# Antibody Fv variants against a PadR family regulator

The Fv covered a patch of helices, strands and connecting loops on a PadR family transcriptional regulator from Brochothrix thermosphacta. This surface was largely polar, with several acidic side chains and a few hydrophobic ones. All structures and binding effects described here were computed, not measured.

Target sequence: MESELKISSQMLKGILEGCILIVISRETVYGYEMNKKLQAFGFSPLSEGTIYPLLLKLQNKGLIESEQRLSPDGPKRKYFSLSDTGQVECERFIQQWRILRHSVDQLIEGGGSCDEGTNS

Starting design: VH: QVQLVQSGAEVKKPGSSVKVSCKASGGNVDSSTISWVRQAPGQGLEYLGWIFMGNGIIRYNEKFKGRVTITADKSTSTAYMELSSLRSEDTAVYYCARDQQIGNTSTKLAYWGQGTMVTVSS VL: DVVMTQSPLSLPVTLGQPASISCRSSQSLLKNNGNTMLYWFQQRPGQSPRRLIYKVSNRDSGVPDRFSGSGSGTDFTLKISRVEAEDVGVYYCMQHVGGINTFGQGTKLEIK

In silico complex, binder last:
């Protein structure tokens, strides 16, 4: 593994918000855990300077809610869950992603000079 | 002081439509969800759908098969519910209700409007 | 759809005596966030519904402490420790775990 291609911040921007909603839809998560949860699914490590503003943005948009709870680690932490609005948006993101994935994969399957190992 | 004030009673013919308004005031309306619930005479409560006032995201009860349309006007803090292809079975009191923010969470149907009687008769 | 079943549907009670209303859901009302999403409403004659209790047992402001809610999973109870004349009306439970909330049929509380 000589070099690792990192996904550009531009490409990640809209995808991260949707991915955060999906994580929260499956379980309550405190903000400190979000980066680790995303990494478990193959995302590169993100700074807290990236994650925290996204959580705040989603909360300000009314898509996620929060509660203070005692954590297994001791102190009270803010745990996140989807609002009714967040549930609708999460469902919409999943559908949009499936359409996009299918369309991009069809372009790649059609072949072309950019395909790794397919063009001379 | 959260208030929800609904439009007045209506008498409609079968096959027509009705649009009921719900003006919300008090607290941060942009962060609240307005739900619509109806009650036929002598019967229980039936949920129609909801709208989030901040961005207009909606969800409908599929039982009404596209006959219900819920909208909002942010500039007047007013939600609307329109029911089309009216039948005599749609005769009911129509309520709007608003969620309450408790901390950073919301709880359903904390505040209710006065109700709007819609009578469908030939 | 989550079906909510109340019993009894009619509840005559002597003033000052306790009352108990049961609500059963067709599926668990426990959400992934650890909250159980069961609500209770009161509708006095000629009035709009009024929320009494949110999330099983949390009394709303201004609701007398003679009202209490309990239960878990699929079985829930609203209790009135000493019924007063102003308690006459219809009581509804409601779920909030699906895409659209559903109510029980209502329990009409009357004074004997």
């Amino acid at each position: 593994m000589e070099s690792e291609l990192k996904i550009s911040s531009q490409m990640l921007k809209g995808i991260l918000e949707g991915c955060i909603l999906i994580v929260i839809s499956r379980e309550t998560v405190y903000g400190y855990e979000m980066n680790k949860k995303l990494q478990a699914f193959g995302f590169s490590p993100l700074s807290e300077g990236t994650i925290y503003p996204l959580l705040l943005k989603l909360q300000n948009k009314g898509l996620i809610e929060s509660e203070q709870r005692l954590s297994p680690d001791g102190p009270k932490r803010k745990y996140f869950s989807l609002s009714d609005t967040g549930q609708v948006e999460c469902e919409r993101f999943i559908q949009q992603w499936r359409i996009l994935r299918h369309s991009v994969d069809q372009l790649i399957e059609g072949g072309g000079s950019c395909d790794e190992g397919t063009n001379s | 002081q959260v208030q929800l004030v609904q439009s007045g009673a209506e008498v409609k013919k079968p096959g027509s439509s009705v649009k009921v308004s719900c003006k919300a005031s008090g607290g941060n309306v942009d962060s609240s969800t307005i739900s619509w619930v109806r009650q036929a005479p002598g019967q229980g409560l039936e949920y129609l759908g909801w709208i989030f006032m901040g961005n207009g995201i909606i969800r409908y009860n599929e039982k009404f098969k596209g006959r219900v349309t819920i909208t909002a006007d942010k500039s007047t803090s007013t939600a609307y519910m329109e029911l089309s292809s009216l039948r005599s079975e749609d005769t009911a009191v129509y309520y709007c209700a608003r969620d309450q923010q408790i901390g950073n969470t919301s709880t359903k149907l904390a505040y209710w409007g006065q109700g709007t009687m819609v009578t469908v008769s030939s | 759809d989550v079906v909510m079943t109340q019993s009894p549907l009619s509840l005559p009670v002597t003033l000052g005596q306790p009352a108990s209303i049961s609500c059963r859901s067709s599926q668990s009302l426990l959400k992934n966030n650890g909250n159980t999403m069961l609500y209770w409403f009161q509708q006095r004659p000629g009035q709009s519904p009024r929320r009494l209790i949110y999330k099983v047992s949390n009394r709303d402001s201004g609701v007398p402490d003679r009202f209490s809610g309990s239960g878990s999973g699929t079985d829930f109870t609203l209790k009135i420790s000493r019924v007063e004349a102003e308690d006459v009306g219809v009581y509804y439970c409601m779920q909030h775990v699906g895409g659209i909330n559903t109510f029980g049929q209502g329990t009409k509380l009357e004074i004997k």

Numbering is sequential along each chain. Antibody residues are marked VH or VL, and unmarked residues belong to the target.

## 1. VL glycine 34 to phenylalanine

VL Gly34, in CDR-L1, only grazed Arg69. With phenylalanine there, predicted affinity rose sharply, and the replacement was kept. The ring lay against Thr28, Glu67, Arg69 and Tyr79, and the residue formed a backbone hydrogen bond with Arg69. It probably covered surface that glycine had left bare.

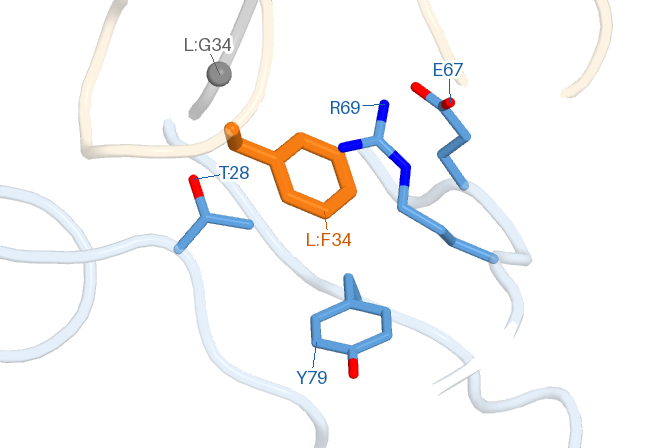
VL glycine 34 (gray) to phenylalanine (orange), with target residues Thr28, Glu67, Arg69 and Tyr79 (blue). The close-ups each come from a single predicted structure, whose polar contacts are dashed; some don't hold up in repeat predictions, and the text doesn't count them.

## 2. VH phenylalanine 52 to tyrosine and VH arginine 59 to lysine

In CDR-H2, VH Phe52 rested on Thr85, while VH Arg59 touched Val88 and formed a salt bridge with Glu91. Computed binding was about the same after both replacements, and neither was kept. Tyrosine still met Thr85, but the shorter lysine lost the salt bridge. Either that loss cost little or tyrosine offset it.

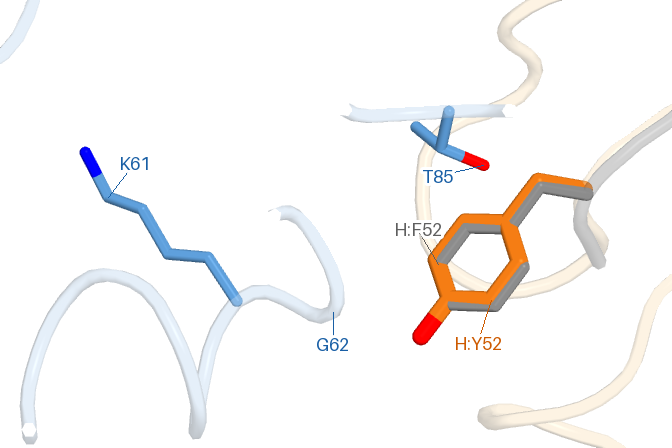
VH phenylalanine 52 to tyrosine, beside Lys61, Gly62 and Thr85.

## 3. VH serine 106 to tyrosine

VH Ser106, in CDR-H3, made backbone and side-chain hydrogen bonds with Glu65. The tyrosine variant was predicted to bind better and became the best design so far. Its ring lay against Glu65 and Ser83, suggesting that broader contact outweighed the lost hydrogen bonds.

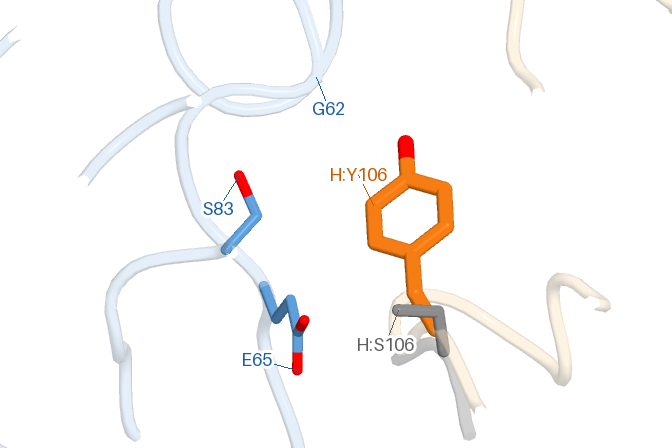
VH serine 106 to tyrosine, near Gly62, Glu65 and Ser83.

## 4. VH isoleucine 58 to leucine

VH Ile58, in CDR-H2, scarcely reached Val88. Leucine left predicted affinity essentially unchanged and was not adopted. It was equally peripheral, which probably explained the indifference.

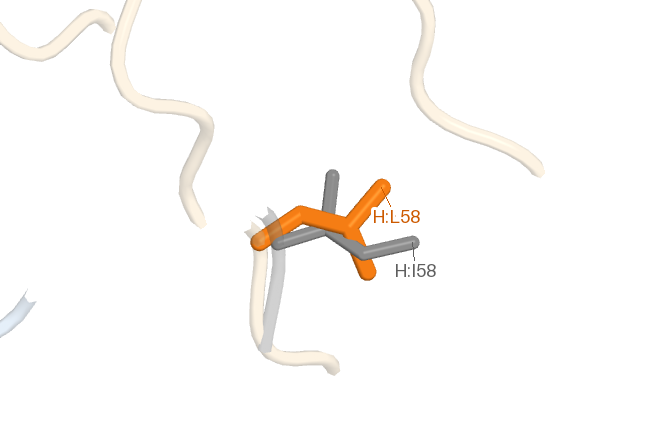
VH isoleucine 58 to leucine, with no target residue close enough to draw.

## 5. VL phenylalanine 34 to lysine

VL Phe34 contacted Thr28, Glu67, Arg69 and Tyr79. The predicted effect of lysine was strongly negative, so phenylalanine stayed. Lysine still reached Thr28, Arg69 and Tyr79, but lost the Glu67 contact and the backbone hydrogen bond with Arg69. A flexible, positive side chain beside Arg69 was probably a poor substitute for a neutral ring.

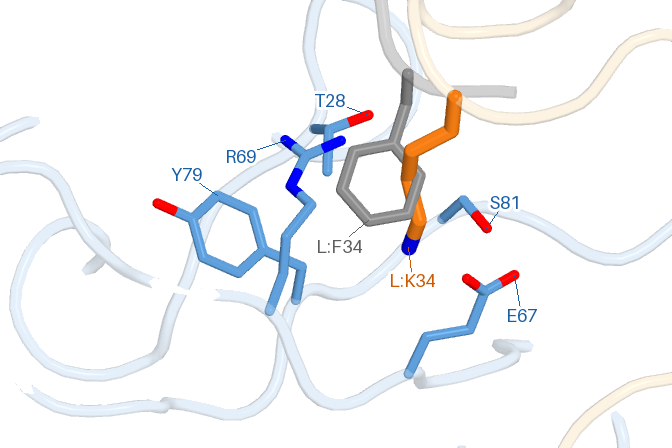
VL phenylalanine 34 to lysine, among Thr28, Glu67, Arg69, Tyr79 and Ser81.

## 6. VH isoleucine 57 to phenylalanine

VH Ile57, in CDR-H2, lay along a target helix at Thr85, Val88 and Glu89. Computed binding held steady with phenylalanine, and isoleucine was retained. The ring exchanged Thr85 for Arg92, while VH Asn55 gained a hydrogen bond to Thr85. The contacts apparently shifted without net benefit.

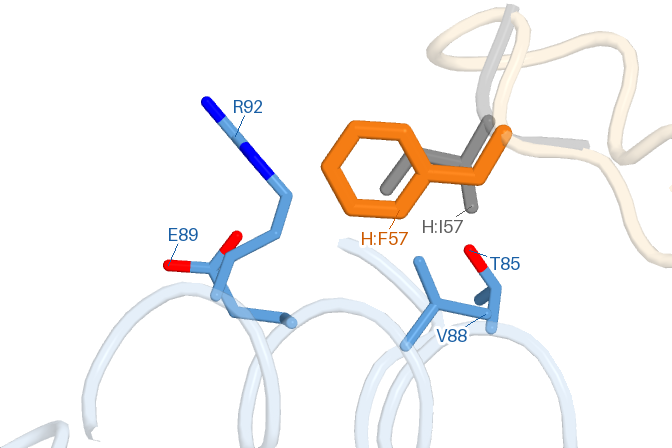
VH isoleucine 57 to phenylalanine, alongside Thr85, Val88, Glu89 and Arg92.

## 7. VL phenylalanine 34 to glycine

This reversion removed the ring that touched Thr28, Glu67, Arg69 and Tyr79. Predicted affinity fell relative to the best design so far, which stood. Glycine kept only the backbone hydrogen bond with Arg69. Neighboring VL Asn33 gained hydrogen bonds with Arg69 and Ser81, but these apparently could not replace the ring.

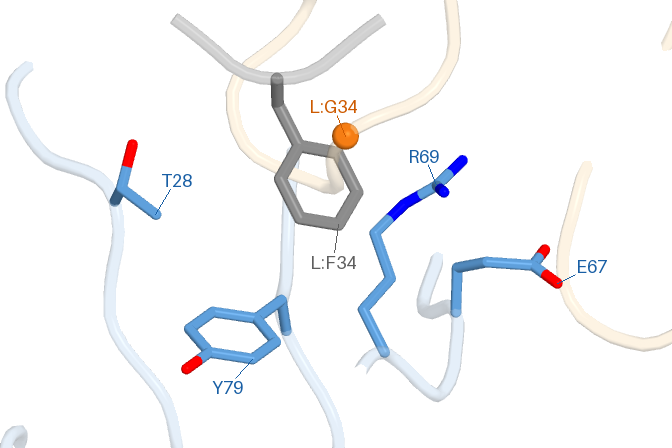
VL phenylalanine 34 to glycine, with Thr28, Glu67, Arg69 and Tyr79.

## 8. VL phenylalanine 34 to valine

The same ring, spanning Thr28, Glu67, Arg69 and Tyr79, gave way to a small branched side chain. This replacement was expected to reduce affinity and was dropped. Like lysine, valine lost the Glu67 contact and the backbone hydrogen bond. Its milder penalty suggested that lysine's charge had added to the cost of removing the ring.

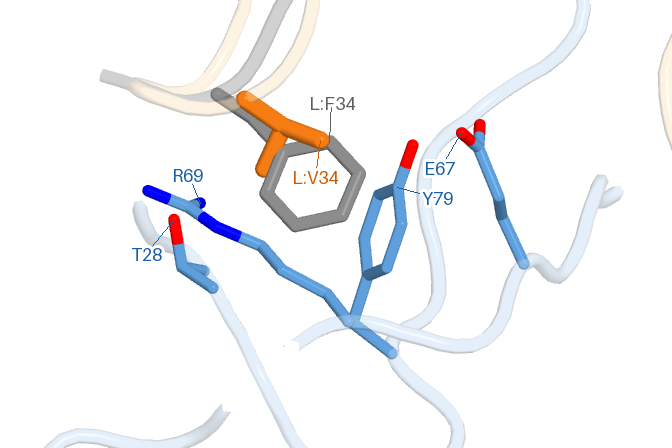
VL phenylalanine 34 to valine, facing Thr28, Glu67, Arg69 and Tyr79.

## 9. VH arginine 59 to lysine and VH asparagine 104 to aspartate

VH Arg59 paired with Glu91. VH Asn104, in CDR-H3, touched Gln59 and held the strand residue Ser66 through backbone and side-chain hydrogen bonds. Computed binding went down steeply, and both replacements were discarded. The variant could not be placed reliably on the target, so no contacts explained the result. Lysine had been tolerated in round 2, which cast suspicion on the newly charged aspartate, but neither replacement was tested alone.

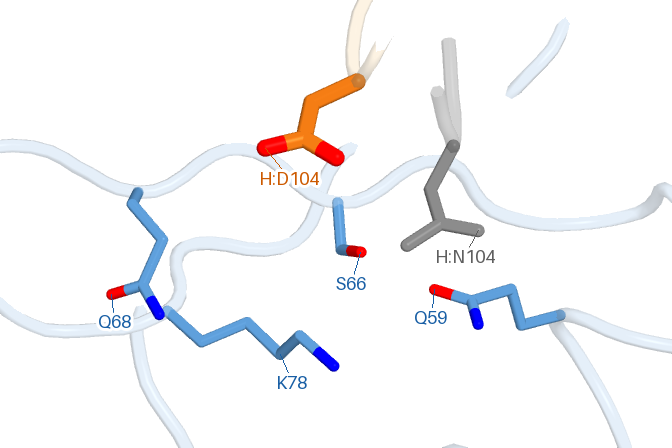
VH asparagine 104 to aspartate, laid onto the earlier design's pose, with Gln59, Ser66, Gln68 and Lys78.

## 10. VH isoleucine 58 to leucine and VL asparagine 32 to glutamine

VH Ile58 brushed Val88, and VL Asn32, in CDR-L1, leaned on Glu27. The double variant was predicted to bind worse and was set aside. Glutamine added hydrogen bonds to Thr28 and the backbone of Ile24 and Ser25. However, VL Phe34 and VL Asn35 both lost Glu67, and VL Phe34 lost its hydrogen bond with Arg69. Because leucine alone had been neutral, the longer glutamine probably disturbed the loop.

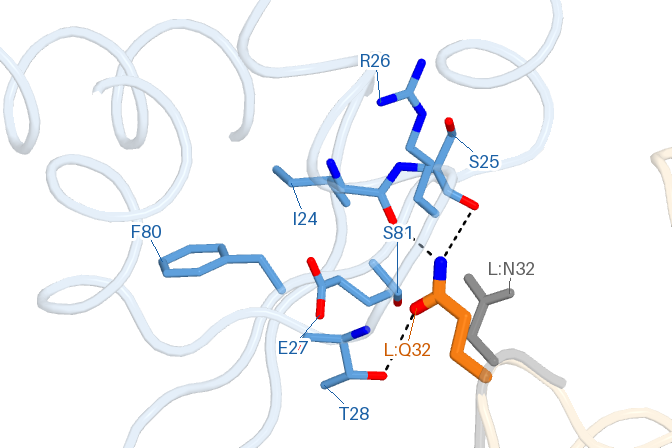
VL asparagine 32 to glutamine, with Ile24 through Thr28, Phe80 and Ser81.

## 11. VH tyrosine 106 to serine and VL asparagine 35 to serine

VH Tyr106 covered Glu65 and Ser83, while VL Asn35, in CDR-L1, hydrogen-bonded to Glu67 and Arg69. Together the replacements had a negative predicted effect, and neither was carried forward. VH Ser106 regained its hydrogen bonds with Glu65, VL Ser35 held only Arg69, and VH Asn104 lost Gln59. Round 3 suggested that removing tyrosine contributed, but the share of VL Ser35 remained unresolved.

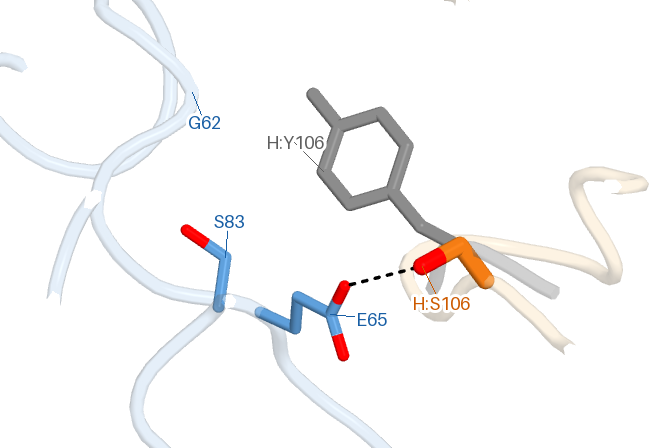
VH tyrosine 106 to serine, near Gly62, Glu65 and Ser83.

## 12. VH phenylalanine 52 to asparagine and VH isoleucine 58 to leucine

VH Phe52 sat against Thr85, and VH Ile58 made marginal contact with Val88. Computed binding went up, and both replacements were kept. The new residues touched the same partners, so the contacts did not explain the gain. Leucine's neutrality in round 4 pointed to asparagine, perhaps better suited to polar surroundings, although a joint effect remained possible.

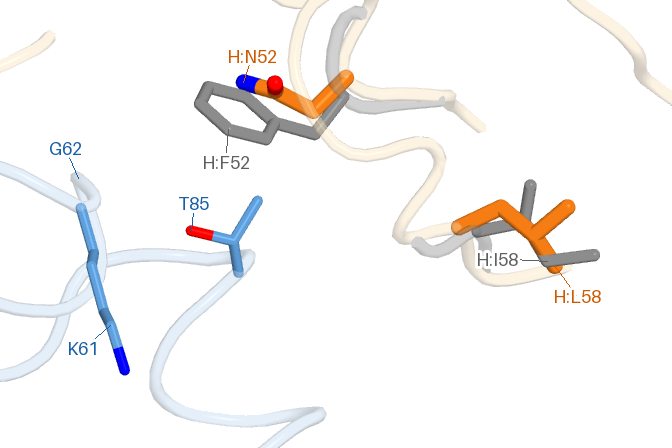
VH phenylalanine 52 to asparagine and VH isoleucine 58 to leucine, with Lys61, Gly62 and Thr85.

## 13. VH lysine 108 to arginine

VH Lys108, in CDR-H3, formed a salt bridge with Asp84. Predicted affinity fell with arginine, so lysine remained. Arginine preserved the bridge and added contact with Asp84, leaving no evident cause. Its bulkier head may have fitted less comfortably where VH Trp50 and VL His96 also met Asp84.

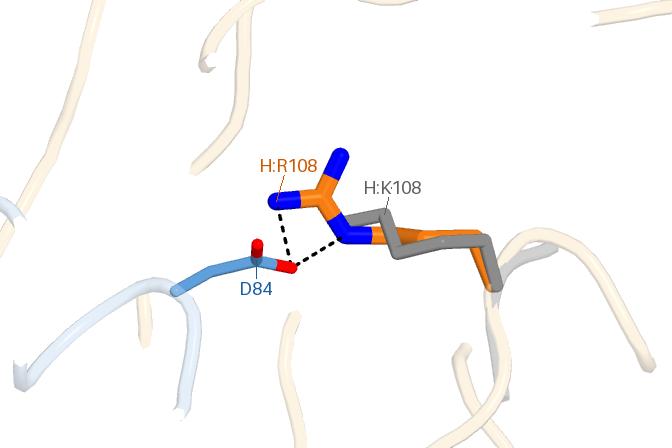
VH lysine 108 to arginine, beside Asp84.

## 14. VL asparagine 35 to lysine

VL Asn35 linked Glu67 and Arg69 through hydrogen bonds. Lysine was expected to reduce affinity and was not retained. It instead formed a salt bridge with Glu65 and a hydrogen bond to Ser81, while VL Asn32 lost Ile24 and Glu27. An amide, able to donate and accept hydrogen bonds, probably suited the oppositely charged pair better.

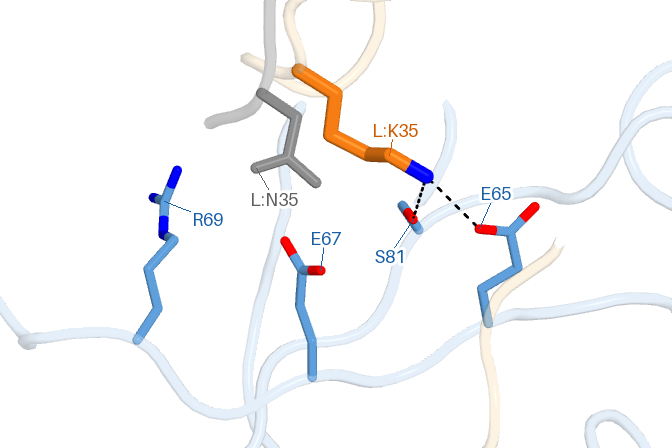
VL asparagine 35 to lysine, among Glu65, Glu67, Arg69 and Ser81.

## Final design and target preferences

The best design overall came from round 12 and was predicted to bind far better than the start. It carried VH Asn52, VH Leu58, VH Tyr106 and VL Phe34, and its interface was modelled with confidence.

Final design: VH: QVQLVQSGAEVKKPGSSVKVSCKASGGNVDSSTISWVRQAPGQGLEYLGWINMGNGILRYNEKFKGRVTITADKSTSTAYMELSSLRSEDTAVYYCARDQQIGNTYTKLAYWGQGTMVTVSS VL: DVVMTQSPLSLPVTLGQPASISCRSSQSLLKNNFNTMLYWFQQRPGQSPRRLIYKVSNRDSGVPDRFSGSGSGTDFTLKISRVEAEDVGVYYCMQHVGGINTFGQGTKLEIK

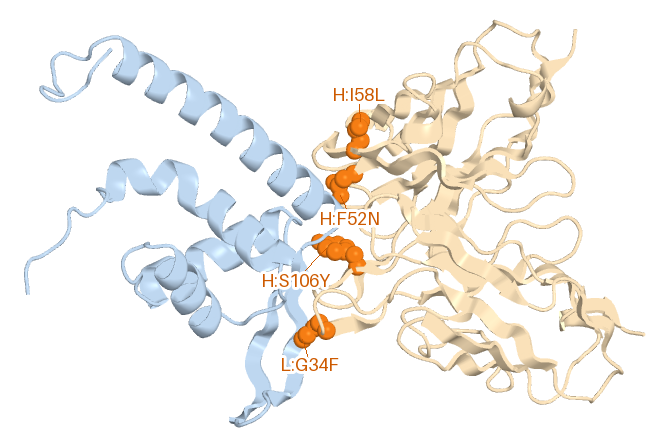
The final complex, with the target pale blue, the Fv pale orange and side chains differing from the start as orange spheres.

The predictions favored aromatic rings over the target's strands: phenylalanine at VL 34 against Glu67, Arg69 and Tyr79, and tyrosine at VH 106 against Glu65. They preferred asparagine at VL 35 and, on evidence from paired replacements, at VL 32, VH 52 and VH 104. On the helix bearing Asp84, lysine was preferred at VH 108, while VH 57 accepted either isoleucine or phenylalanine. VH Trp50 and VL His96 also contacted this helix but were never varied, and the value of the VH Arg59 salt bridge remained uncertain.

The predictions disfavored a small or positive side chain at VL 34, longer side chains at VL 32 and VL 35, arginine at VH 108 and possibly aspartate at VH 104. Extra polar contacts brought no predicted benefit when they came at the expense of the CDR-L1 contacts with Glu67 and Arg69.